# Tuning a minibinder against ribonuclease T1

The target was ribonuclease T1 from Colletotrichum.

Target sequence: MHLVVVIIAALSLTVQASPRHGRFRIMARANDTEIACGANVYSLTSVRSAADAACQHVEAGTTAGSSSYPHTYRNQEGFNFDGVAGPFVEFPMKTNGVYKGGKPGADRVIINKKCDLAGQITHSGAQGNAFVGCEGTD

Starting minibinder: RPLSPYEVLVTDDNIDEAAHFAMERNPEYAGIEDDEEYFRAYRAYRARMRRYYERHGGVTRVPTDLP

Structure prediction before any mutation:
């Protein structure tokens, strides 16, 4: 808790988001507010938006557009997901907005059936068609 | 043996994902931009992949260039 110190959050409020902000903000970017899946970078807000869309589909029993997403993810790769328990579903993450159908691309958000965010995984950098964790998912 | 670039690993649990992965790397399908056309092709491709998988006794290595 303190650690996150919300430095980030709290400091935003002391911020004098003053003109001098630029350098410091850049230094904090990747570790605090964004994750990378291969070459694609996602803000935590984008990850949360994808997870919320997946959750809405799970609750409604629907999928995005003509797609099969979300659908069950069985965790063959054995991710720990910070101890979040399954069953899991996977839903595409896209850099251009919330997935609404179309080609899924390489990146996924993973939630459980209770809509807890478990992690983010990608085919980028994996062997063959397996998944590896995006930054921060083990 | 390692998977070649022209193979995907297919299991009963991953075939939906494996079919997308294979199609996105296949020039015949990778250029499809219309979502309805893509998912129509996907369902047909997934059915062929499943048939291949079943005919080969549950073989886990499936060629990406299924007809």
């Amino acid at each position: 808790m303190h650690l996150v110190v919300v430095i980030i959050a709290a400091l935003s409020l002391t911020v004098q988001a003053s003109p001098r902000h630029g350098r410091f903000r850049i230094m904090a970017r990747a570790n605090d507010t964004e994750i990378a899946c291969g070459a694609n970078v996602y803000s935590l807000t984008s990850v949360r938006s994808a997870a919320d869309a997946a959750c809405q589909h799970v609750e409604a029993g629907t999928t995005a557009g003509s797609s099969s997403y979300p659908h069950t993810y069985r965790n063959q790769e054995g991710f720990n997901f910070d101890g979040v328990a399954g069953p899991f579903v996977e839903f595409p993450m896209k850099t251009n907005g919330v997935y609404k159908g179309g080609k899924p691309g390489a990146d996924r958000v993973i939630i459980n059936k209770k809509c807890d965010l478990a992690g983010q995984i990608t085919h980028s950098g994996a062997q063959g068609n397996a998944f590896v964790g995006c930054e921060g998912t083990d | 043996r390692p998977l070649s670039p022209y193979e995907v690993l297919v299991t009963d649990d991953n075939i939906d994902e494996a079919a997308h992965f294979a199609m996105e790397r296949n020039p015949e399908y990778a250029g499809i931009e219309d979502d309805e056309e893509y998912f129509r092709a996907y369902r047909a491709y997934r059915a062929r992949m499943r048939r291949y998988y079943e005919r080969h006794g549950g073989v886990t290595r499936v060629p990406t260039d299924l007809p």

Every structure and every effect on binding described here was predicted by computer, not measured.

## The first helix and the loop beyond it

The first variant carried Phe21Arg, in the binder's first helix, where the phenylalanine had rested against the target's His123, Gly128 and Asn129. It underperformed the starting design in silico and was dropped. No reliable bound structure emerged, but a flexible, charged arginine was probably a poor substitute for a flat ring on this surface.

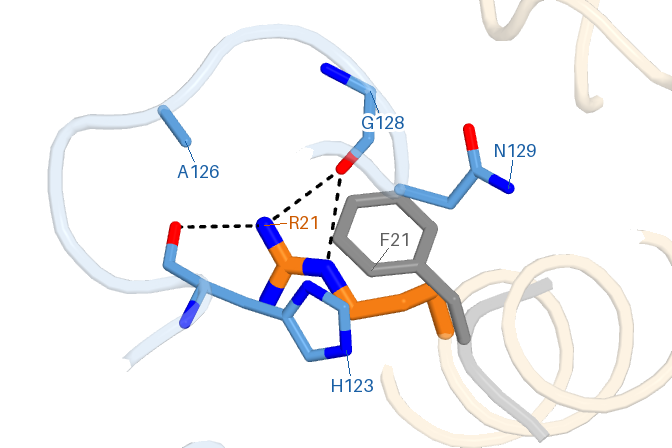
Phe21Arg, with the old side chain in gray, the new one in orange, and target residues His123, Ala126, Gly128 and Asn129 in blue. Only one of the repeated predictions is pictured each time, with dashes for its possible hydrogen bonds; only those that persist from model to model count as bonds in the text.

Next, Asp16Leu in the first helix was paired with Ile32Tyr in the following loop. Asp16 had only grazed the target's His71, while the backbone of Ile32 hydrogen-bonded to the target's Lys103. The pair outperformed the start in silico and became the running best.

Leu16 now packed against His71, plausibly giving that ring a better nonpolar partner, whereas Tyr32 hardly reached Lys103. Elsewhere, binder Glu33 formed a salt bridge with Lys103 and binder Asp35 hydrogen-bonded to target Ser66, while binder Glu24 let go of target Pro104 and Gly105. Neither mutation was tested alone, so neither could claim the gain.

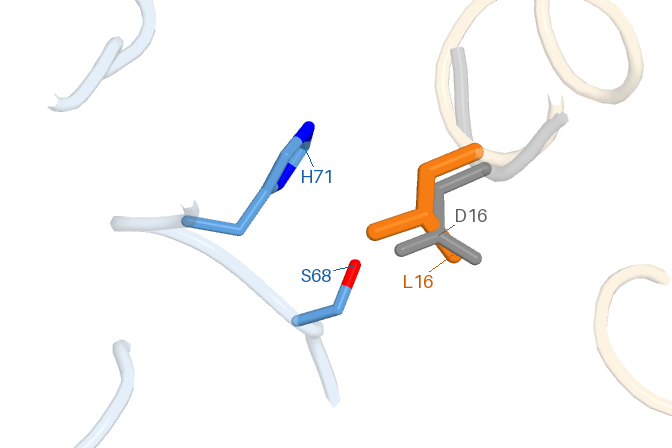
Asp16Leu beside the target's Ser68 and His71.

## The second helix and the serine and glycine loops

Phe39Glu replaced a ring in the binder's second helix that lay against the target's Ser66, Ser67 and Gly102. In silico, this variant outperformed the running best, and Glu39 was carried forward. The glutamate kept that packing and added hydrogen bonds to target Tyr99 and the Gly102 backbone, although some contacts elsewhere, including binder Glu33's salt bridge, lapsed. Hydroxyls and exposed backbone offer partners for a carboxylate, which likely suited this patch better than a hydrocarbon ring.

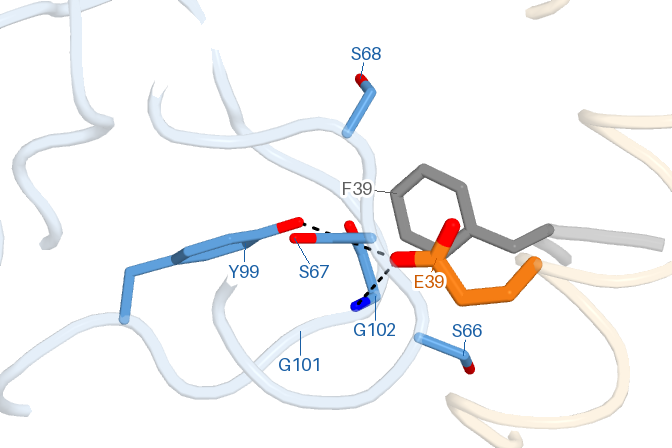
Phe39Glu among target residues including Ser66, Ser67, Tyr99 and Gly102.

## The pocket around the target's Arg108 and His123

Glu17Met altered a first-helix residue that formed a salt bridge with the target's Arg108, hydrogen-bonded to its Tyr69 and His123, and packed against His123 and Phe131. The glutamate also sat near a like charge, target Glu90. The variant underperformed by a wide margin in silico and could not be placed on the target with confidence. Any relief from repulsion was apparently outweighed by the loss of the polar network.

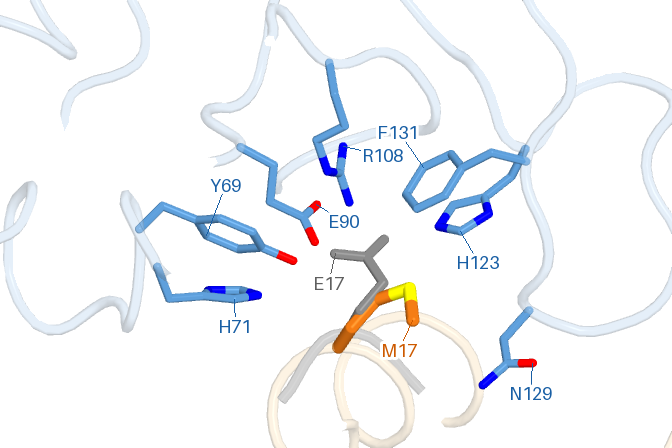
Glu17Met with target residues including Tyr69, Glu90, Arg108, His123 and Phe131.

Another variant combined Glu17Tyr, at the same pocket, with Asp13Gln in a binder loop, where the aspartate had formed a salt bridge with the target's Arg74. It heavily underperformed the running best in silico, leaving no dependable model of the complex. Both mutations removed a negative charge facing a target arginine, and tyrosine may also have been too bulky, but their effects could not be separated.

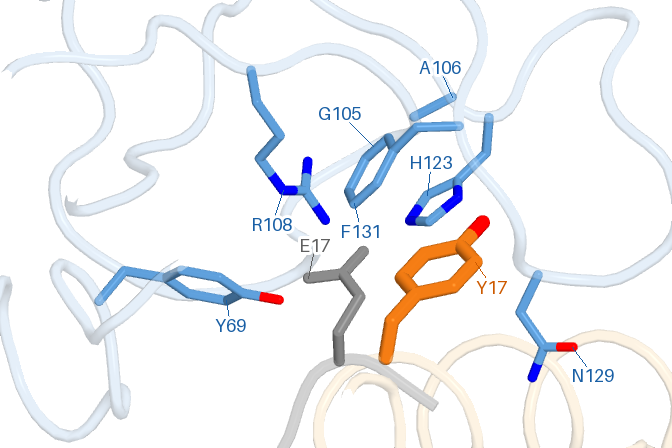
Glu17Tyr with target residues including Tyr69, Arg108, His123 and Phe131.

Phe21Gly removed the side chain that covered the target's His123, Gly128 and Asn129. The result underperformed severely in silico, and its position on the target was uncertain. Glycine offers almost no packing surface and tends to loosen a helix. Taken with the arginine variant, this suggested that the ring itself mattered.

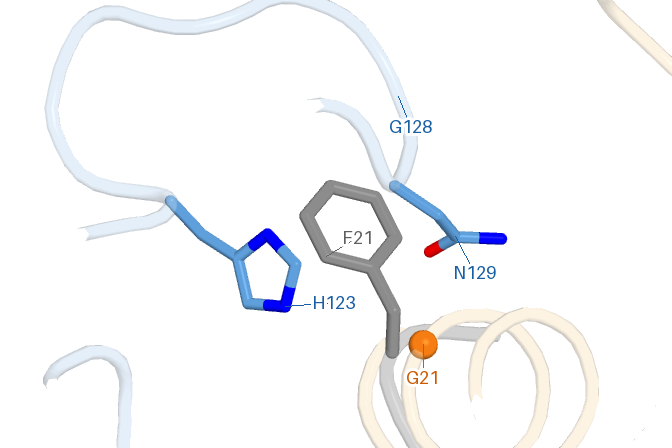
Phe21Gly opposite the target's His123, Gly128 and Asn129.

Glu17Asp shortened the acid facing target Arg108, while Tyr38Ala trimmed a second-helix ring lying along the target's Gly102, Lys103 and Pro104. Together they greatly underperformed the running best in silico. Asp17 preserved the salt bridge and hydrogen bonds, though it now pressed against the negatively charged target Glu90, and Ala38 reached only Lys103. The lost ring, a poorer fit of the shorter acid, or both could have been responsible.

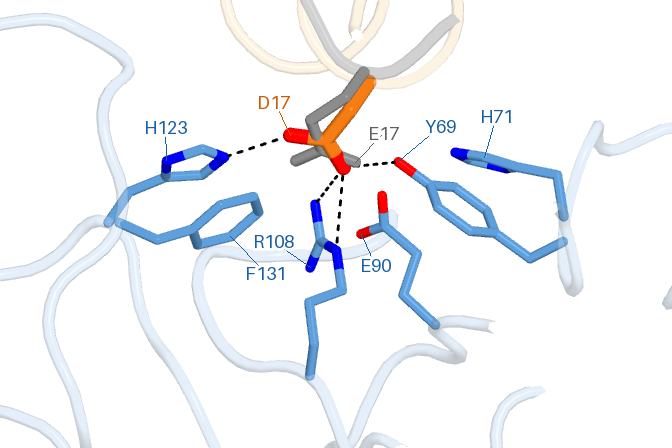
Glu17Asp amid the target's Tyr69, His71, Glu90, Arg108, His123 and Phe131.

## Along the helices and around the rim

Met49Leu changed a second-helix residue with no lasting contact with the target. The variant matched the running best in silico and was not kept. Leucine made no stable contact either, as might be expected of a conservative exchange away from the interface.

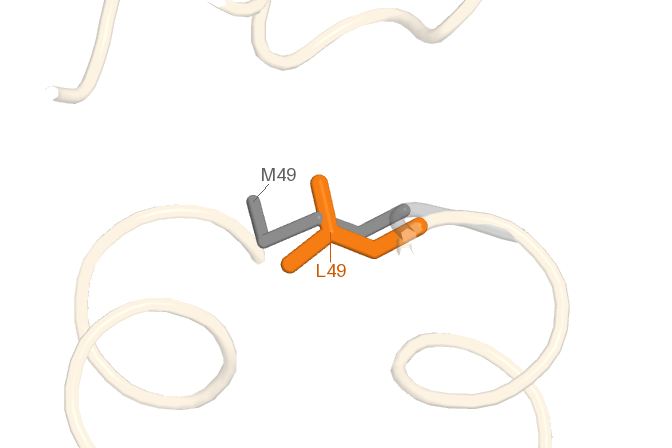
Met49Leu, with no target residue near enough to be drawn.

Thr11Asn and His20Asp came together. Thr11, in a binder loop, had brushed the target's Gln76, and His20, in the first helix, had leaned on the target's Tyr69 and Pro104. In silico the variant was about level with the running best, which stayed in place. Asn11 remained marginal, while Asp20 held the packing and added a hydrogen bond to Tyr69. That bond may only have repaid the cost of taking water away from a charged group.

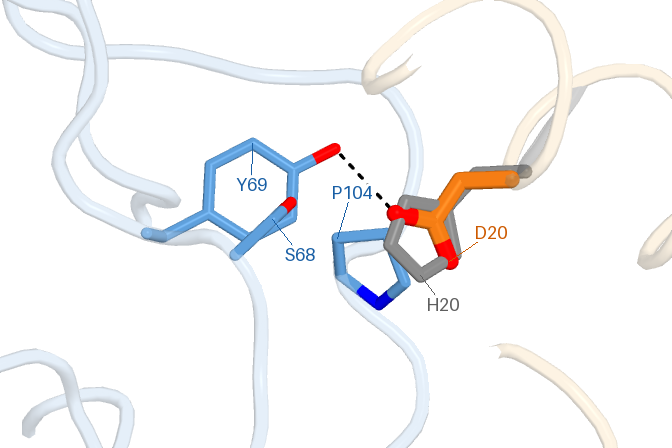
His20Asp next to the target's Ser68, Tyr69 and Pro104.

Asp35Gln lengthened and neutralized a second-helix side chain that touched the target's Gly101 and Gly102. It made no appreciable difference in silico, so Asp35 stayed. Gln35 retained those contacts and hydrogen-bonded to the backbone of target Lys100. At target Lys103, a salt bridge from binder Glu33 replaced the backbone hydrogen bond from binder Tyr32. Gains and losses seemed to cancel.

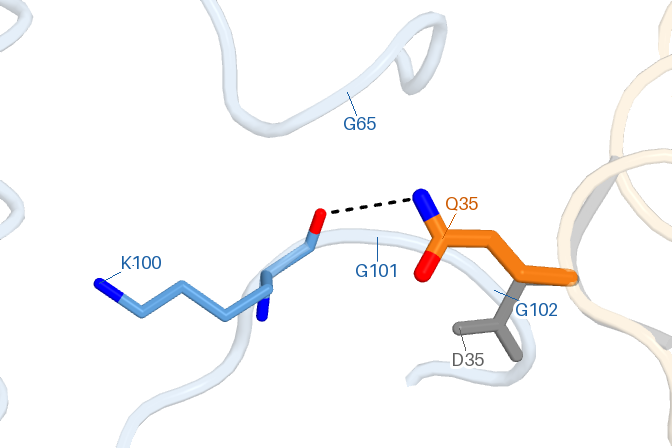
Asp35Gln near the target's Gly65, Lys100, Gly101 and Gly102.

Ala44Arg put a long, charged side chain at a second-helix position that had no persistent target contact. This variant outperformed the running best in silico and took its place. The contacts did not explain why: Arg44 also stayed clear of the target, and binder Leu16 lost a contact with target Ser68. An effect on the binder's own helix or surface charge was possible.

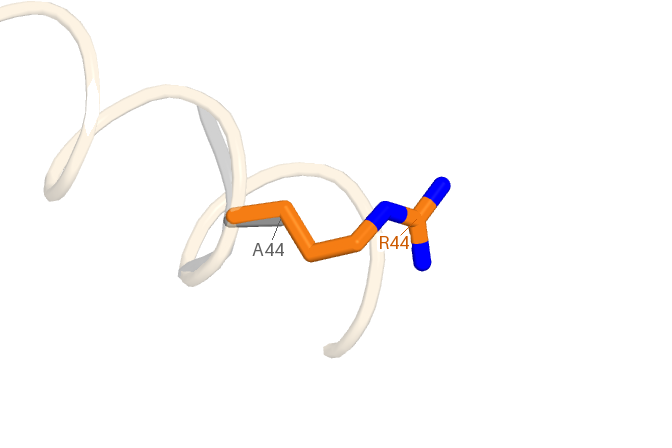
Ala44Arg, with no target residue within drawing range.

## The target loops carrying Gly102 and Asn129

Phe21Met was combined with Glu39Gln. Phe21 had covered the target's His123, Gly128 and Asn129, while Glu39 sat against its Ser66, Ser67 and Gly102 and hydrogen-bonded to the Gly102 backbone. The combination underperformed sharply in silico and gave no trustworthy bound arrangement. Although both exchanges were chemically mild, one removed a ring and the other a charge, and either loss could have mattered.

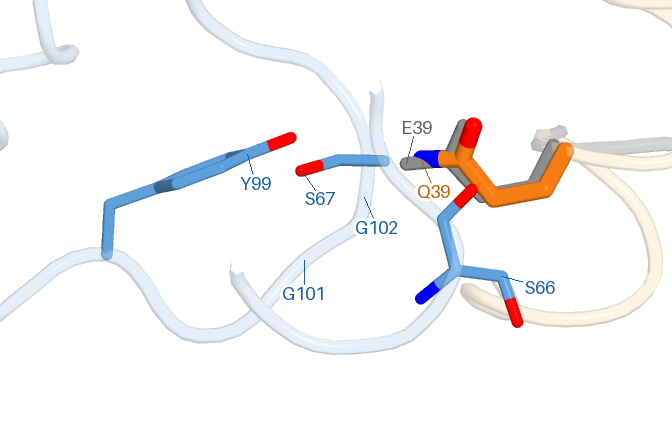
Glu39Gln facing the target's Ser66, Ser67, Tyr99, Gly101 and Gly102.

His20Met and Tyr38Thr changed binder residues that both touched the target's Pro104, with His20 also meeting its Tyr69, and Tyr38 its Gly102 and Lys103. In silico, the variant underperformed by a large margin. Met20 kept the histidine's packing partners, but Thr38 made no lasting contact. Along the same binder helix, Asp35 and Glu39 lost their packing against Gly102, and Arg43 lost a hydrogen bond to the backbone of target Ser66. This pointed toward the missing tyrosine, though no variant isolated it.

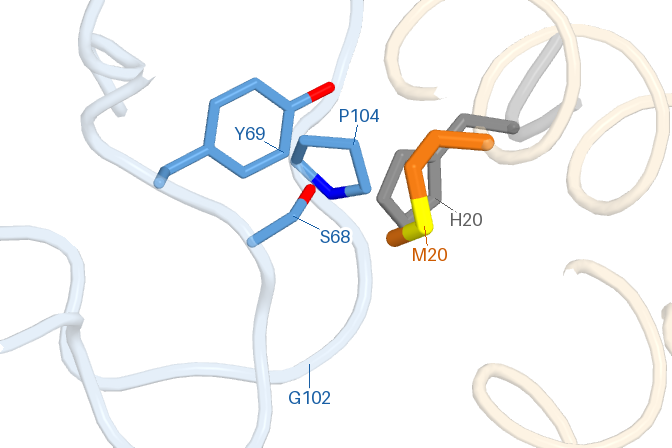
His20Met alongside the target's Ser68, Tyr69, Gly102 and Pro104.

Ala18Asn enlarged a first-helix residue that had only skimmed the target's Asn129. It strongly underperformed the running best in silico, even though Asn18 packed against Asn129 and hydrogen-bonded to it. The new contacts did not account for the loss. Asparagine is less at home in a helix than alanine, and it may have crowded a target residue already engaged by binder Val8, Leu9 and Phe21.

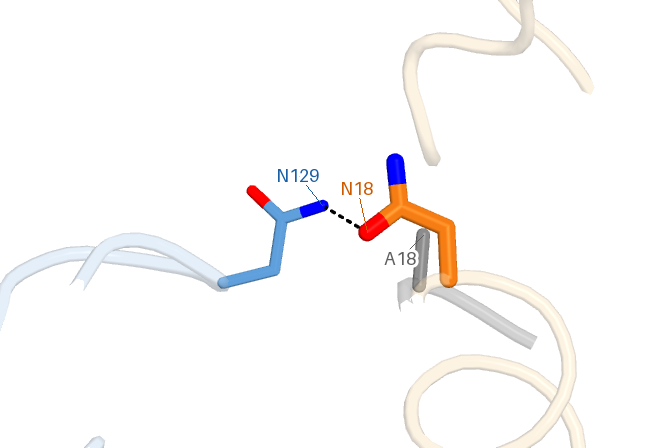
Ala18Asn beside the target's Asn129.

Asp35Ile and Glu39Leu exchanged second-helix acids for hydrophobic residues. Asp35 had touched the target's Gly101 and Gly102, and Glu39 its Ser66, Ser67 and Gly102. This pair underperformed in silico. Ile35 extended its packing to target Lys100, but Leu39 touched only Ser66 and could not hydrogen-bond to the Gly102 backbone. That lost polar contact was a plausible cause, although a contribution from Ile35 could not be excluded.

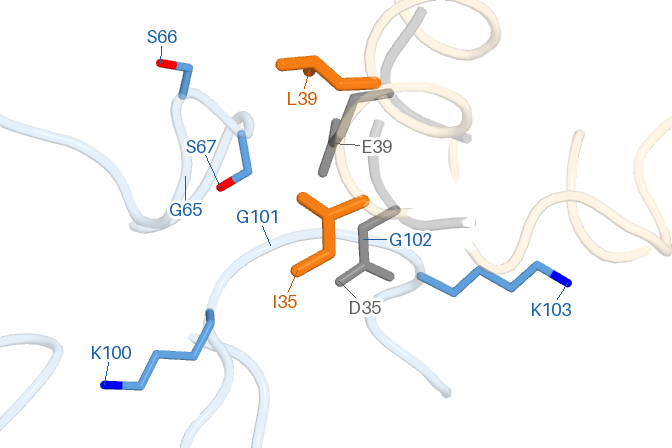
Glu39Leu and Asp35Ile with target residues including Ser66, Ser67, Lys100, Gly101 and Gly102.

Glu39Val, on its own, replaced the glutamate that spanned the target's Ser66, Ser67 and Gly102. In silico it underperformed the running best by a long way. Valine retained only the contact with Ser66. Short, nonpolar and branched close to the backbone, it probably could not bridge the target's loops and may also have suited the helix poorly.

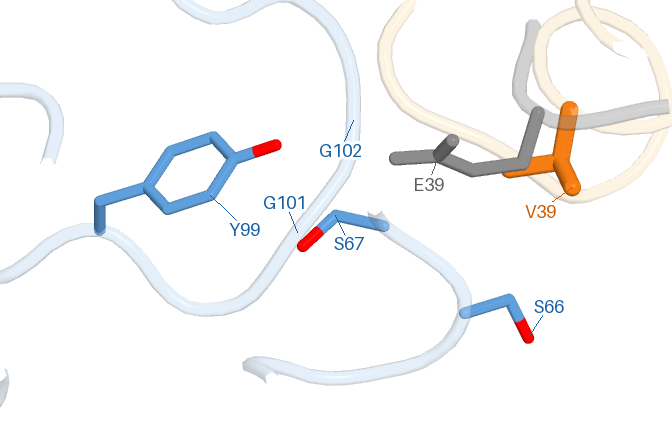
Glu39Val with the target's Ser66, Ser67, Tyr99, Gly101 and Gly102.

## The interface as a whole

The best design overall carried Asp16Leu, Ile32Tyr, Phe39Glu and Ala44Arg. It far outperformed the starting minibinder in silico, and its interface was predicted with confidence.

Final sequence: RPLSPYEVLVTDDNILEAAHFAMERNPEYAGYEDDEEYERAYRRYRARMRRYYERHGGVTRVPTDLP

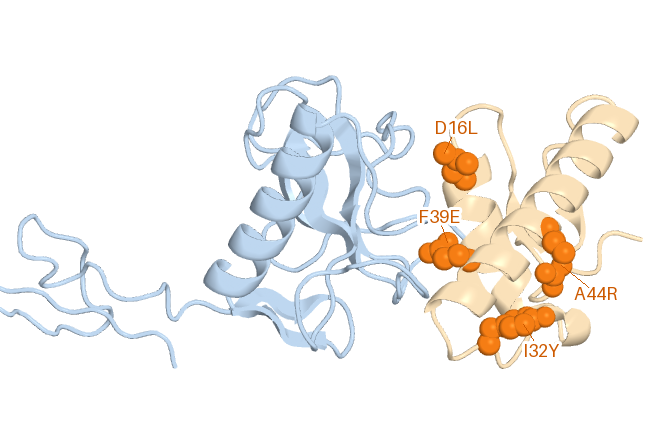
The whole final complex, with the target in pale blue, the binder in pale orange and the side chains that differ from the start as orange spheres.

On the binder's first helix, the predictions favored glutamate at position 17, reaching the target's Tyr69, Arg108 and His123, and phenylalanine at 21, lying across its His123, Gly128 and Asn129. Between them, position 18 did better as a small alanine than as asparagine. On the second helix they favored glutamate at 39, long and polar enough to touch the target's serine loop while hydrogen-bonding to its Gly102 backbone.

With less certainty, because the evidence came from paired mutations, they favored aspartate at binder position 13 facing target Arg74, leucine at 16 against target His71 together with tyrosine at 32, and tyrosine at 38 along target Gly102 to Pro104. Arginine at 44 helped without any steady contact, and positions 11, 20, 35 and 49 each tolerated a substitution without benefit.

For predicted binding, the changes to avoid were removing the charge at binder position 17, giving up the ring at 21 and probably at 38, and placing a hydrophobic side chain at 39. An extra modelled hydrogen bond was not enough by itself, since those gained at 18, 20 and 35 brought no improvement.